# Fitting a minibinder to a PAS domain surface

The surface covered by this binder combines helices, strands and loops, with prolines, methionines and leucines lying alongside positively charged side chains. It belongs to the target, a PAS domain-containing protein from Rhodospirillales. The binder is a 70-residue minibinder with three helices.

Target sequence: MASDRLMTSTQAHLSDADPRILDFLNAWRAARRGNEIVPLKKNFDPMRVPTLLQFMWLYRFDPSNGNYLCRLAGEEVNAAWGYSIKGKSLAQIVGPVDYPTVLKRWHMITNTPLVQYGTARERLTEQTTQQAERMLVPLKDTSGATSYVLGVSLYRYVNFEPVHIPPLSGNIVRIACADIG

Starting binder: RTPEEQKFLLESFNGLNPLMKKLGKEYLEGKKTKEEGRKIAIDYMKEKQGKAFADLTRDLFDWHIEMIQN

This is the structural model for those sequences.
Amino acid sequence: MASDRLMTSTQAHLSDADPRILDFLNAWRAARRGNEIVPLKKNFDPMRVPTLLQFMWLYRFDPSNGNYLCRLAGEEVNAAWGYSIKGKSLAQIVGPVDYPTVLKRWHMITNTPLVQYGTARERLTEQTTQQAERMLVPLKDTSGATSYVLGVSLYRYVNFEPVHIPPLSGNIVRIACADIG
Amino acid sequence: RTPEEQKFLLESFNGLNPLMKKLGKEYLEGKKTKEEGRKIAIDYMKEKQGKAFADLTRDLFDWHIEMIQN
């Protein structure tokens, strides 16, 4: 009963997700070895999700300054931000208004650890706001520290004209990694 | 991409997988630069599939290298 409830709750929370979000989650699950809860980054295989590479991004936590640094981002992610984000910090990308909230959420992802799924309206440049469907997953470095956030962003609103899509604000799903089978 | 294109990509990538593992190992051992390995992977796919998959192959190589490195 508990195992079935957890699987049912996860399926219900993700029932409206783009199938590519589920492909991303399954690639992350496939990176686990043995009884691992959070997989090692080196075991995540991008060949399992070749159609998502342009929408993926990776940040590493730097404990010396308490910030995340973007290691790599796909071309659609860079286009949505209007510049290449590789090498930029989370603070630089999201800006000072949003940074404290996003940082707190990312610490929840790495420390619990959990998977986060949701849609959000993001200020990507001074002139554009886009809606993105995102999943964020933690990864371990070779020392075993959960120091990476890997994400995928699927953009639905990519121009200045609104599309007729209901907002999903406030619908952030968080699933403890231990509860993902 | 259509289902036919997706199947074609997956089949093409199965032939690329051993090459990617070899290039990743050579990069980690310092025997090749990222630039050298990327070129080899792209040239392999251009020969097999033409330019249409070169950009995807570049992305796959760059993500593979990122994931396997510290």

Every structure and every effect described here comes from computational prediction rather than measurement. Each variant is built on, and compared with, the best design so far, called the parent sequence.

## Helix 3 and the nonpolar patch

Variant 1 carries F13D/L56M/L60F. Binder Phe13 rests on target Pro50, binder Leu56 grazes target Pro50 and Leu53, and binder Leu60 meets target Pro46, Met47 and Leu53. Is predicted binding weaker or stronger?

Result: Weaker. The binder adopts a different pose, and its Asp13 has no stable contact. Binder Met56 reaches target Leu53, Gln54, Gly74 and Glu75, while binder Phe60 meets target Pro46, Leu53, Met56 and Leu72. Lost packing or added bulk could be responsible.

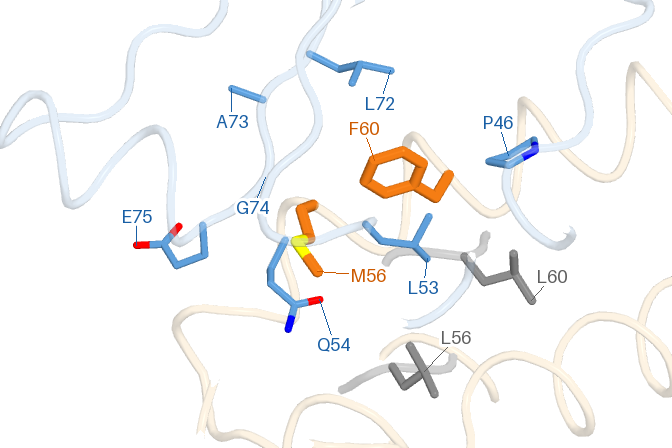
L60F and L56M near target Pro46, Leu53, Gln54 and Leu72, with old side chains gray, new ones orange and target residues blue. Here and below, any dashes link polar atoms that lie close in one sampled model; only those that persist from model to model count as bonds in the text.

Variant 2 carries W63V/Q69W/N70Y. Binder Trp63 lies against target Pro46, Leu53, Met56, Trp57, Leu58, Leu72 and Leu150, and hydrogen-bonds to that Leu53's backbone. Binder Gln69 and Asn70 hydrogen-bond to target Lys41 and Thr142, respectively. How is the predicted favourability of binding affected?

Result: It falls sharply, and the binder cannot be placed reliably. Valine probably fills too little of the tryptophan's site, though the other mutations may contribute.

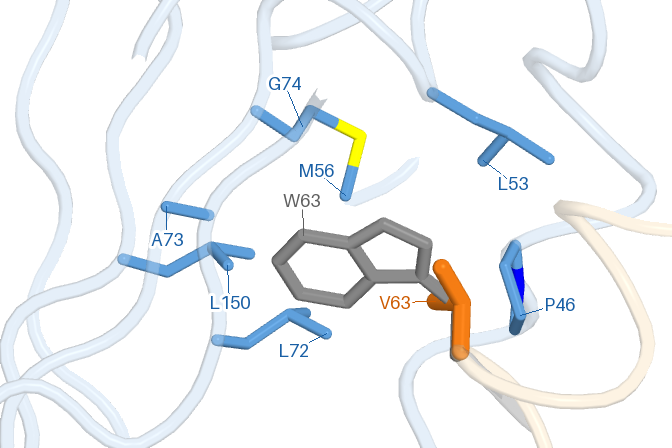
W63V with target Pro46, Leu53, Met56, Leu72 and Leu150.

Variant 3 carries M67F. Binder Met67 nestles against target Lys41, Phe44 and Pro46, with backbone hydrogen bonds to target Lys41 and Lys42. Does the variant retain less predicted affinity than the parent sequence?

Result: Yes, far less, and no dependable pose emerges. Both residues are nonpolar, which suggests that a rigid ring fits poorly where a flexible chain can settle.

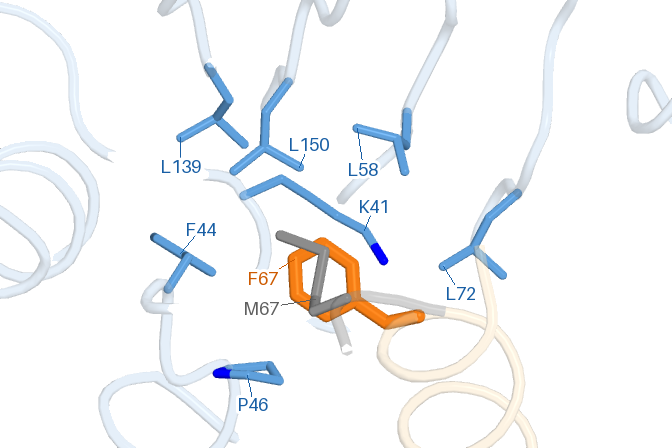
M67F with target Lys41, Phe44, Pro46 and Leu150.

Variant 4 carries R58N/W63Y/E66F. Binder Arg58 skims target Glu75, and binder Trp63 occupies the nonpolar patch. Binder Glu66 forms salt bridges with target Lys41 and Arg71 and leans on target Leu58, Arg71 and Leu72. Is binding expected to be better or worse?

Result: Worse. Binder Tyr63 hydrogen-bonds to the backbone of target Leu53 and Gly74 but covers less of the patch. Binder Phe66 keeps the packing without the salt bridges. Reduced coverage is a plausible cause, but it is not isolated.

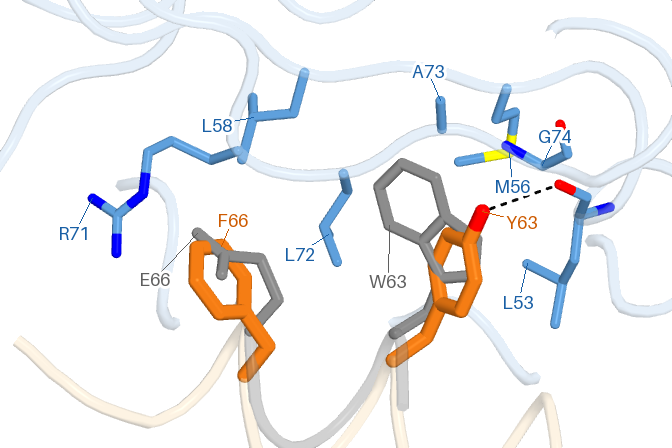
W63Y and E66F with target Leu53, Leu58, Arg71, Leu72 and Gly74.

Variant 5 carries W63E alone, replacing the binder ring that spans target Pro46, Leu53, Leu72 and their neighbours. Weaker or stronger, as modelled?

Result: Much weaker, with no trustworthy placement. Burying a carboxylate among nonpolar groups is costly, and that probably compounds the loss of the ring.

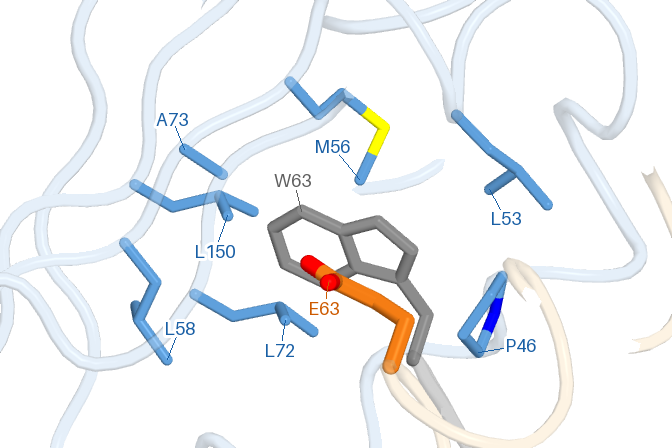
W63E laid onto the earlier design's pose, with target Pro46, Leu53, Met56 and Leu72.

Variant 6 carries H64L. Binder His64 only brushes target Pro46. What happens to the computed favourability of binding?

Result: It goes down. Leucine brushes the same proline, so the contacts do not explain the loss.

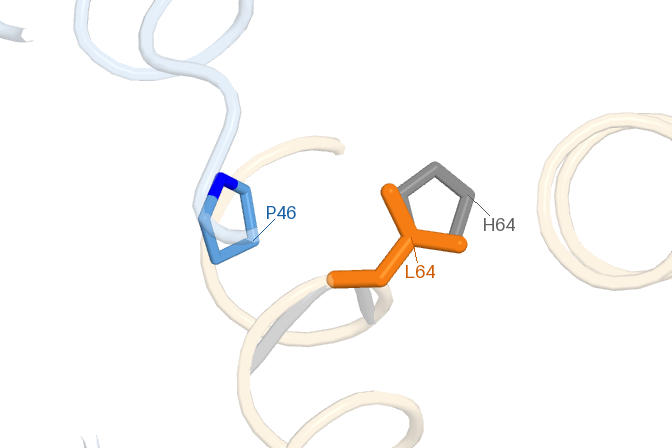
H64L with target Pro46.

Variant 7 carries L60F/W63Y/M67Q. Binder Leu60, Trp63 and Met67 all touch target Pro46 and together cover the patch around it. Does the variant keep less predicted affinity?

Result: Yes, much less, and its pose is uncertain. Changing shape and polarity along one helix face probably spoils the fit, though no single mutation can be blamed.

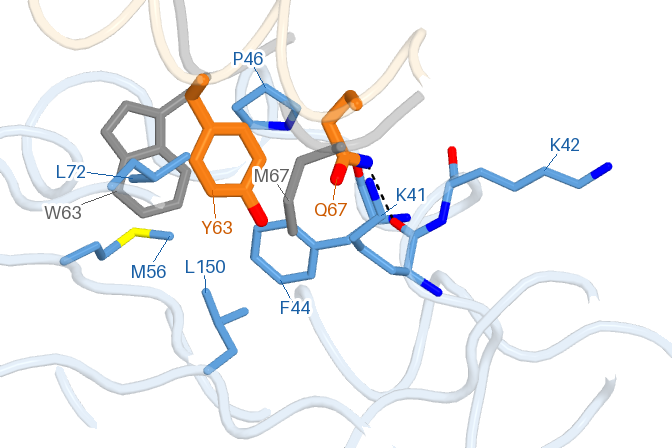
W63Y and M67Q with target Lys41, Phe44, Pro46 and Met56.

Variant 8 carries M67R, replacing the binder methionine beside target Lys41, Phe44 and Pro46. Does this leave modelled binding better or worse?

Result: Worse. The arginine still meets those residues and hydrogen-bonds to the backbone of target Lys42 and Phe44. However, its backbone bond to target Lys41 disappears, as does the bond from binder Trp63 to target Leu53. Accommodating arginine may disturb the neighbouring fit.

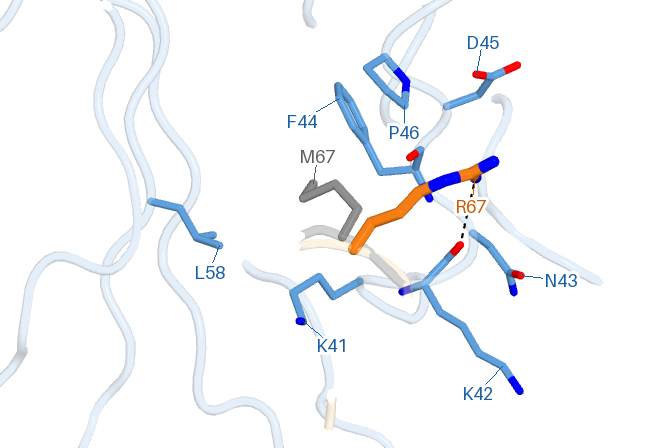
M67R with target Lys41, Lys42, Phe44 and Pro46.

## Beside target Lys41 and Arg71

Variant 9 carries Q69E, still on the starting sequence. Binder Gln69, in the terminal loop, makes a backbone hydrogen bond to target Lys41. Is the predicted interaction weaker or stronger?

Result: Stronger, and Q69E joins the parent sequence. The hydrogen bond persists and no new contact appears. The negative charge may complement nearby target Lys41 and Arg71.

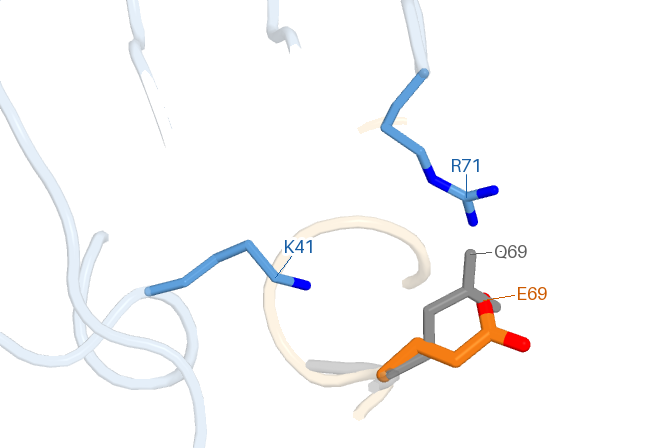
Q69E with target Lys41 and Arg71.

Variant 10 carries E66L. Binder Glu66 pairs with the charges of target Lys41 and Arg71 and lies against target Leu58, Arg71 and Leu72. How does the predicted favourability of binding respond?

Result: It goes up, and E66L is carried forward. Leucine gives up the salt bridges but keeps the packing and a backbone hydrogen bond to target Lys41. This partly nonpolar site apparently does not require a charge.

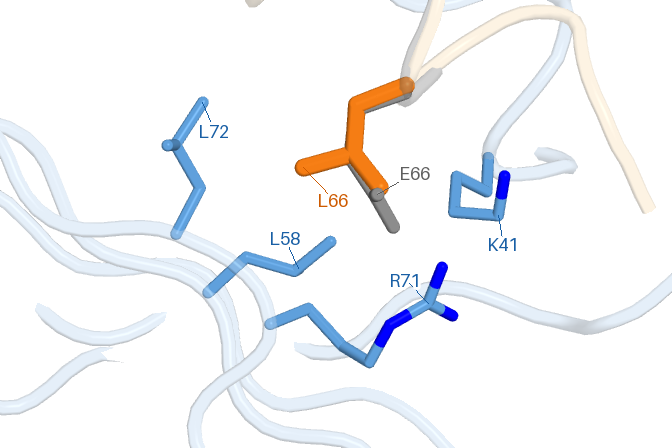
E66L with target Lys41, Leu58, Arg71 and Leu72.

Variant 11 carries F8H/D59N/L66E. Binder Phe8 has no lasting target contact, binder Asp59 touches target Leu53, and binder Leu66 touches target Leu58, Arg71 and Leu72. Is less affinity expected than for the parent sequence?

Result: No, about the same, so the parent sequence stays. Binder Glu66 restores the salt bridges, Asn59 keeps its contact and His8 makes none, while binder Met20 loses contact with target Met47. Opposing effects may cancel.

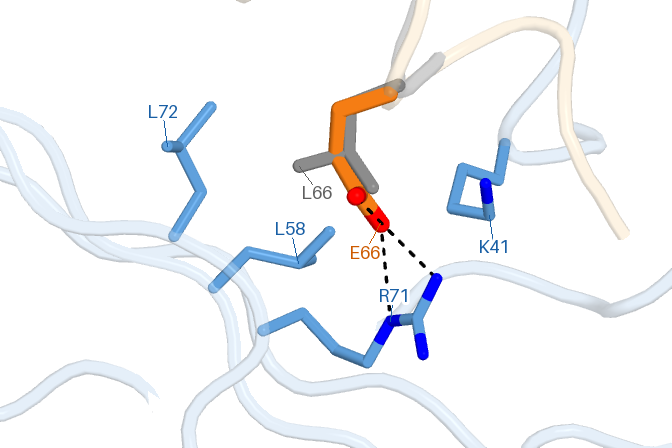
L66E with target Lys41, Leu58, Arg71 and Leu72.

## Helix 1 and the far end of helix 3

Variant 12 carries F13M. Binder Phe13 sits against target Pro50. Is predicted binding better or worse?

Result: Far worse. The methionine meets target Met47 instead. Aromatic rings stack well on proline, and losing that pairing is a likely cause.

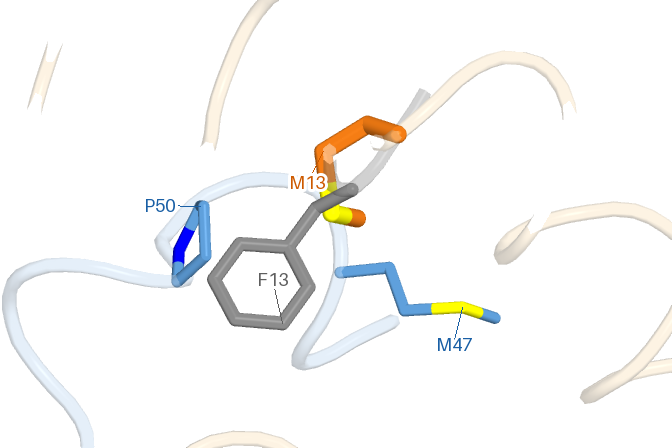
F13M with target Met47 and Pro50.

Variant 13 carries R1S/D62N/I68V. In the parent sequence, binder Arg1 grazes target Gln54, binder Asp62 grazes target Leu72, and binder Ile68 grazes target Lys41 and Lys42. Weaker or stronger, by prediction?

Result: Much weaker. Binder Ser1 has no stable contact, binder Asn62 still skims target Leu72, and binder Val68 skims only target Lys42. Binder Met20 leaves target Met47. These small changes do not explain so large a drop.

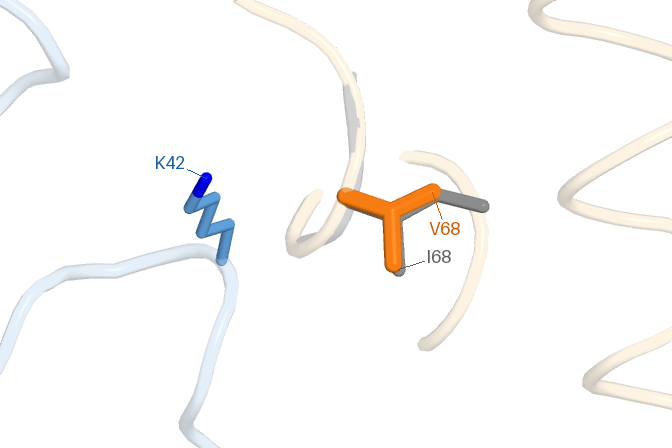
I68V with target Lys42.

Variant 14 carries R1M/E26K/M67R. Binder Arg1 brushes target Gln54, and binder Glu26 has no regular target partner. Binder Met67 now touches target Leu150 as well as Lys41, Phe44 and Pro46. How is the computed favourability of binding affected?

Result: It drops steeply. Binder Met1 and Lys26 make no lasting contact. Binder Arg67 gains a salt bridge with target Asp45 but stops packing against target Lys41, Pro46 and Leu150. That trade looks unfavourable, although the other mutations may share the cost.

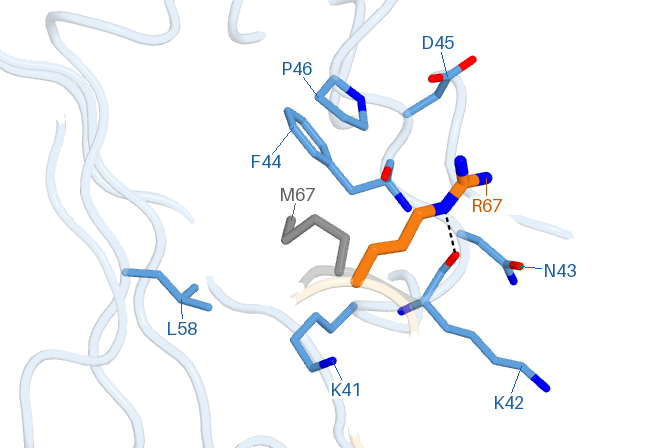
M67R with target Lys42, Phe44, Asp45 and Pro46.

Variant 15 carries M67W, at the binder position facing target Lys41, Phe44, Pro46 and Leu150. Does it retain less modelled affinity?

Result: Yes, far less. The new ring also reaches target Leu58 and Leu72, but the pose shifts and binder Trp63 loses target Trp57 and Leu58. The two binder tryptophans seem to compete for space.

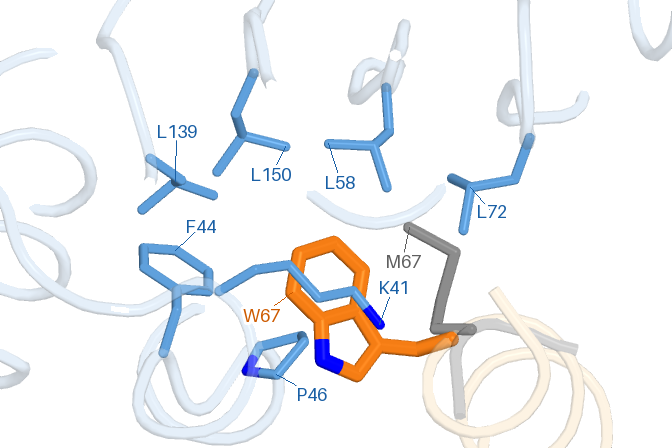
M67W, with the old binder laid onto the new pose, near target Phe44, Pro46, Leu58 and Leu72.

Variant 16 carries S12T/F13L/M67R. Binder Ser12 has no stable contact, binder Phe13 covers target Pro50, and binder Met67 meets target Lys41, Phe44, Pro46 and Leu150. Is binding predicted to be better or worse?

Result: Worse. Binder Thr12 makes no stable contact, and binder Leu13 touches target Met47 and Pro50, which binder Met20 and Leu10 respectively lose. Binder Arg67 again trades nonpolar packing for a salt bridge with target Asp45. Either that trade or the missing ring could matter.

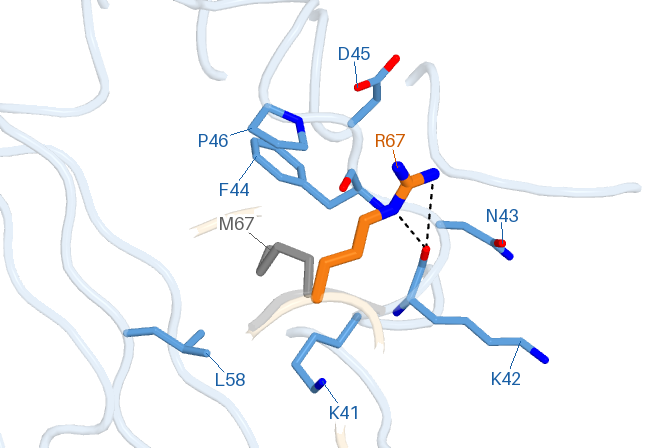
M67R with target Lys41, Lys42, Phe44 and Asp45.

Variant 17 carries L10A. Binder Leu10 leans on target Pro50. Is computed binding weaker or stronger?

Result: Neither, and the parent sequence stays. Alanine loses the contact, but binder Leu9 takes it up, which may compensate.

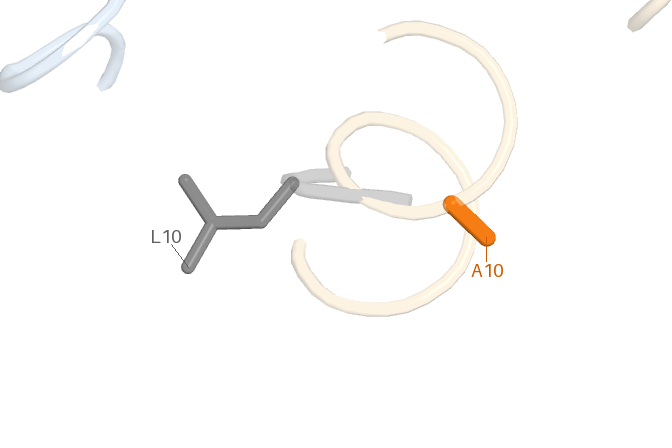
L10A, with the old binder laid onto the new pose and no target residue close enough to draw.

Variant 18 carries P18K/D59N/L66E. Binder Pro18 lies in helix 1 without a lasting target contact. Binder Asp59 meets target Leu53, and binder Leu66 meets target Leu58, Arg71 and Leu72. How does the predicted favourability of binding change?

Result: It goes up, and all three mutations are kept. Binder Lys18 makes no stable contact, Asn59 keeps its packing and Glu66 regains its salt bridges. Binder Leu56 replaces Leu10 against target Pro50, and binder Asn70 settles against target Thr142. Meanwhile, binder Met20 leaves target Met47, and binder Lys34 nears the like charge of target Lys86.

Variant 11 shares D59N/L66E without a gain, so removing a helix-straining proline may help. That variant also carries F8H, however, so P18K is not isolated.

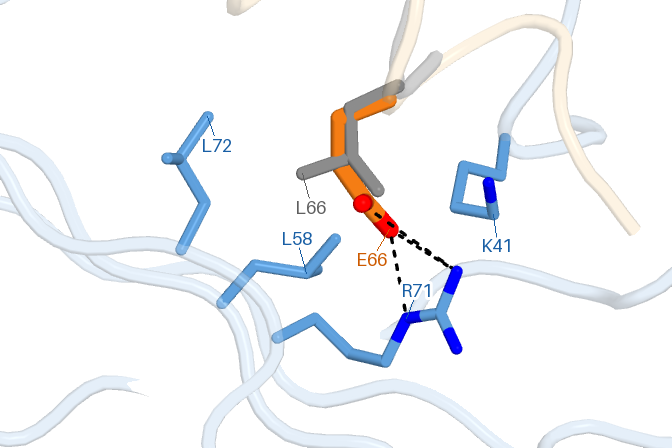
L66E beside target Lys41, Leu58, Arg71 and Leu72.

## The whole interface

Variant 18 is the best design overall. It differs from the start by P18K/D59N/Q69E and is predicted to bind far better, with a confidently modelled interface in which binder Glu69 also forms a salt bridge with target Arg71.

Final binder: RTPEEQKFLLESFNGLNKLMKKLGKEYLEGKKTKEEGRKIAIDYMKEKQGKAFADLTRNLFDWHIEMIEN

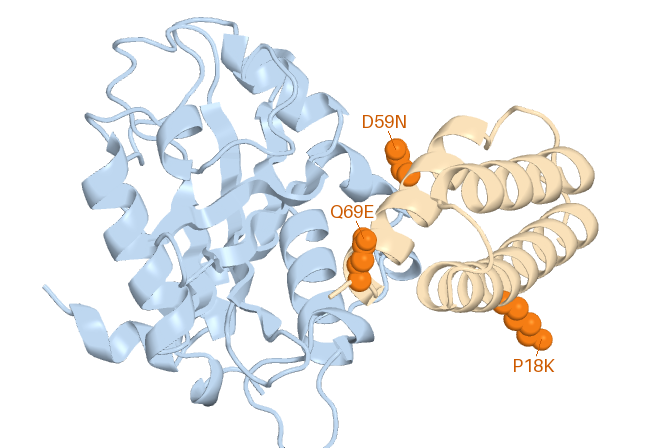
The final complex, with the target pale blue, the binder pale orange and side chains that differ from the start as orange spheres.

The predictions favour a nonpolar helix face of binder Leu60, Trp63 and Met67 over the patch around target Pro46. Position 63 does best with tryptophan's broad ring, and position 67 with flexible, uncharged methionine. The case for leucine at 60 is less certain, since it changes only alongside other mutations. On helix 1, the predictions favour aromatic binder Phe13 against target Pro50, whereas binder Leu10 is dispensable.

Near target Lys41 and Arg71, they favour glutamate at binder position 69 and accept either glutamate or leucine at 66. They disfavour smaller or charged residues at binder position 63, rings or arginine at 67, and removal of the ring at 13. Even lightly touching residues such as binder His64 deserve caution, and an added contact or salt bridge is no reason to give up the central packing.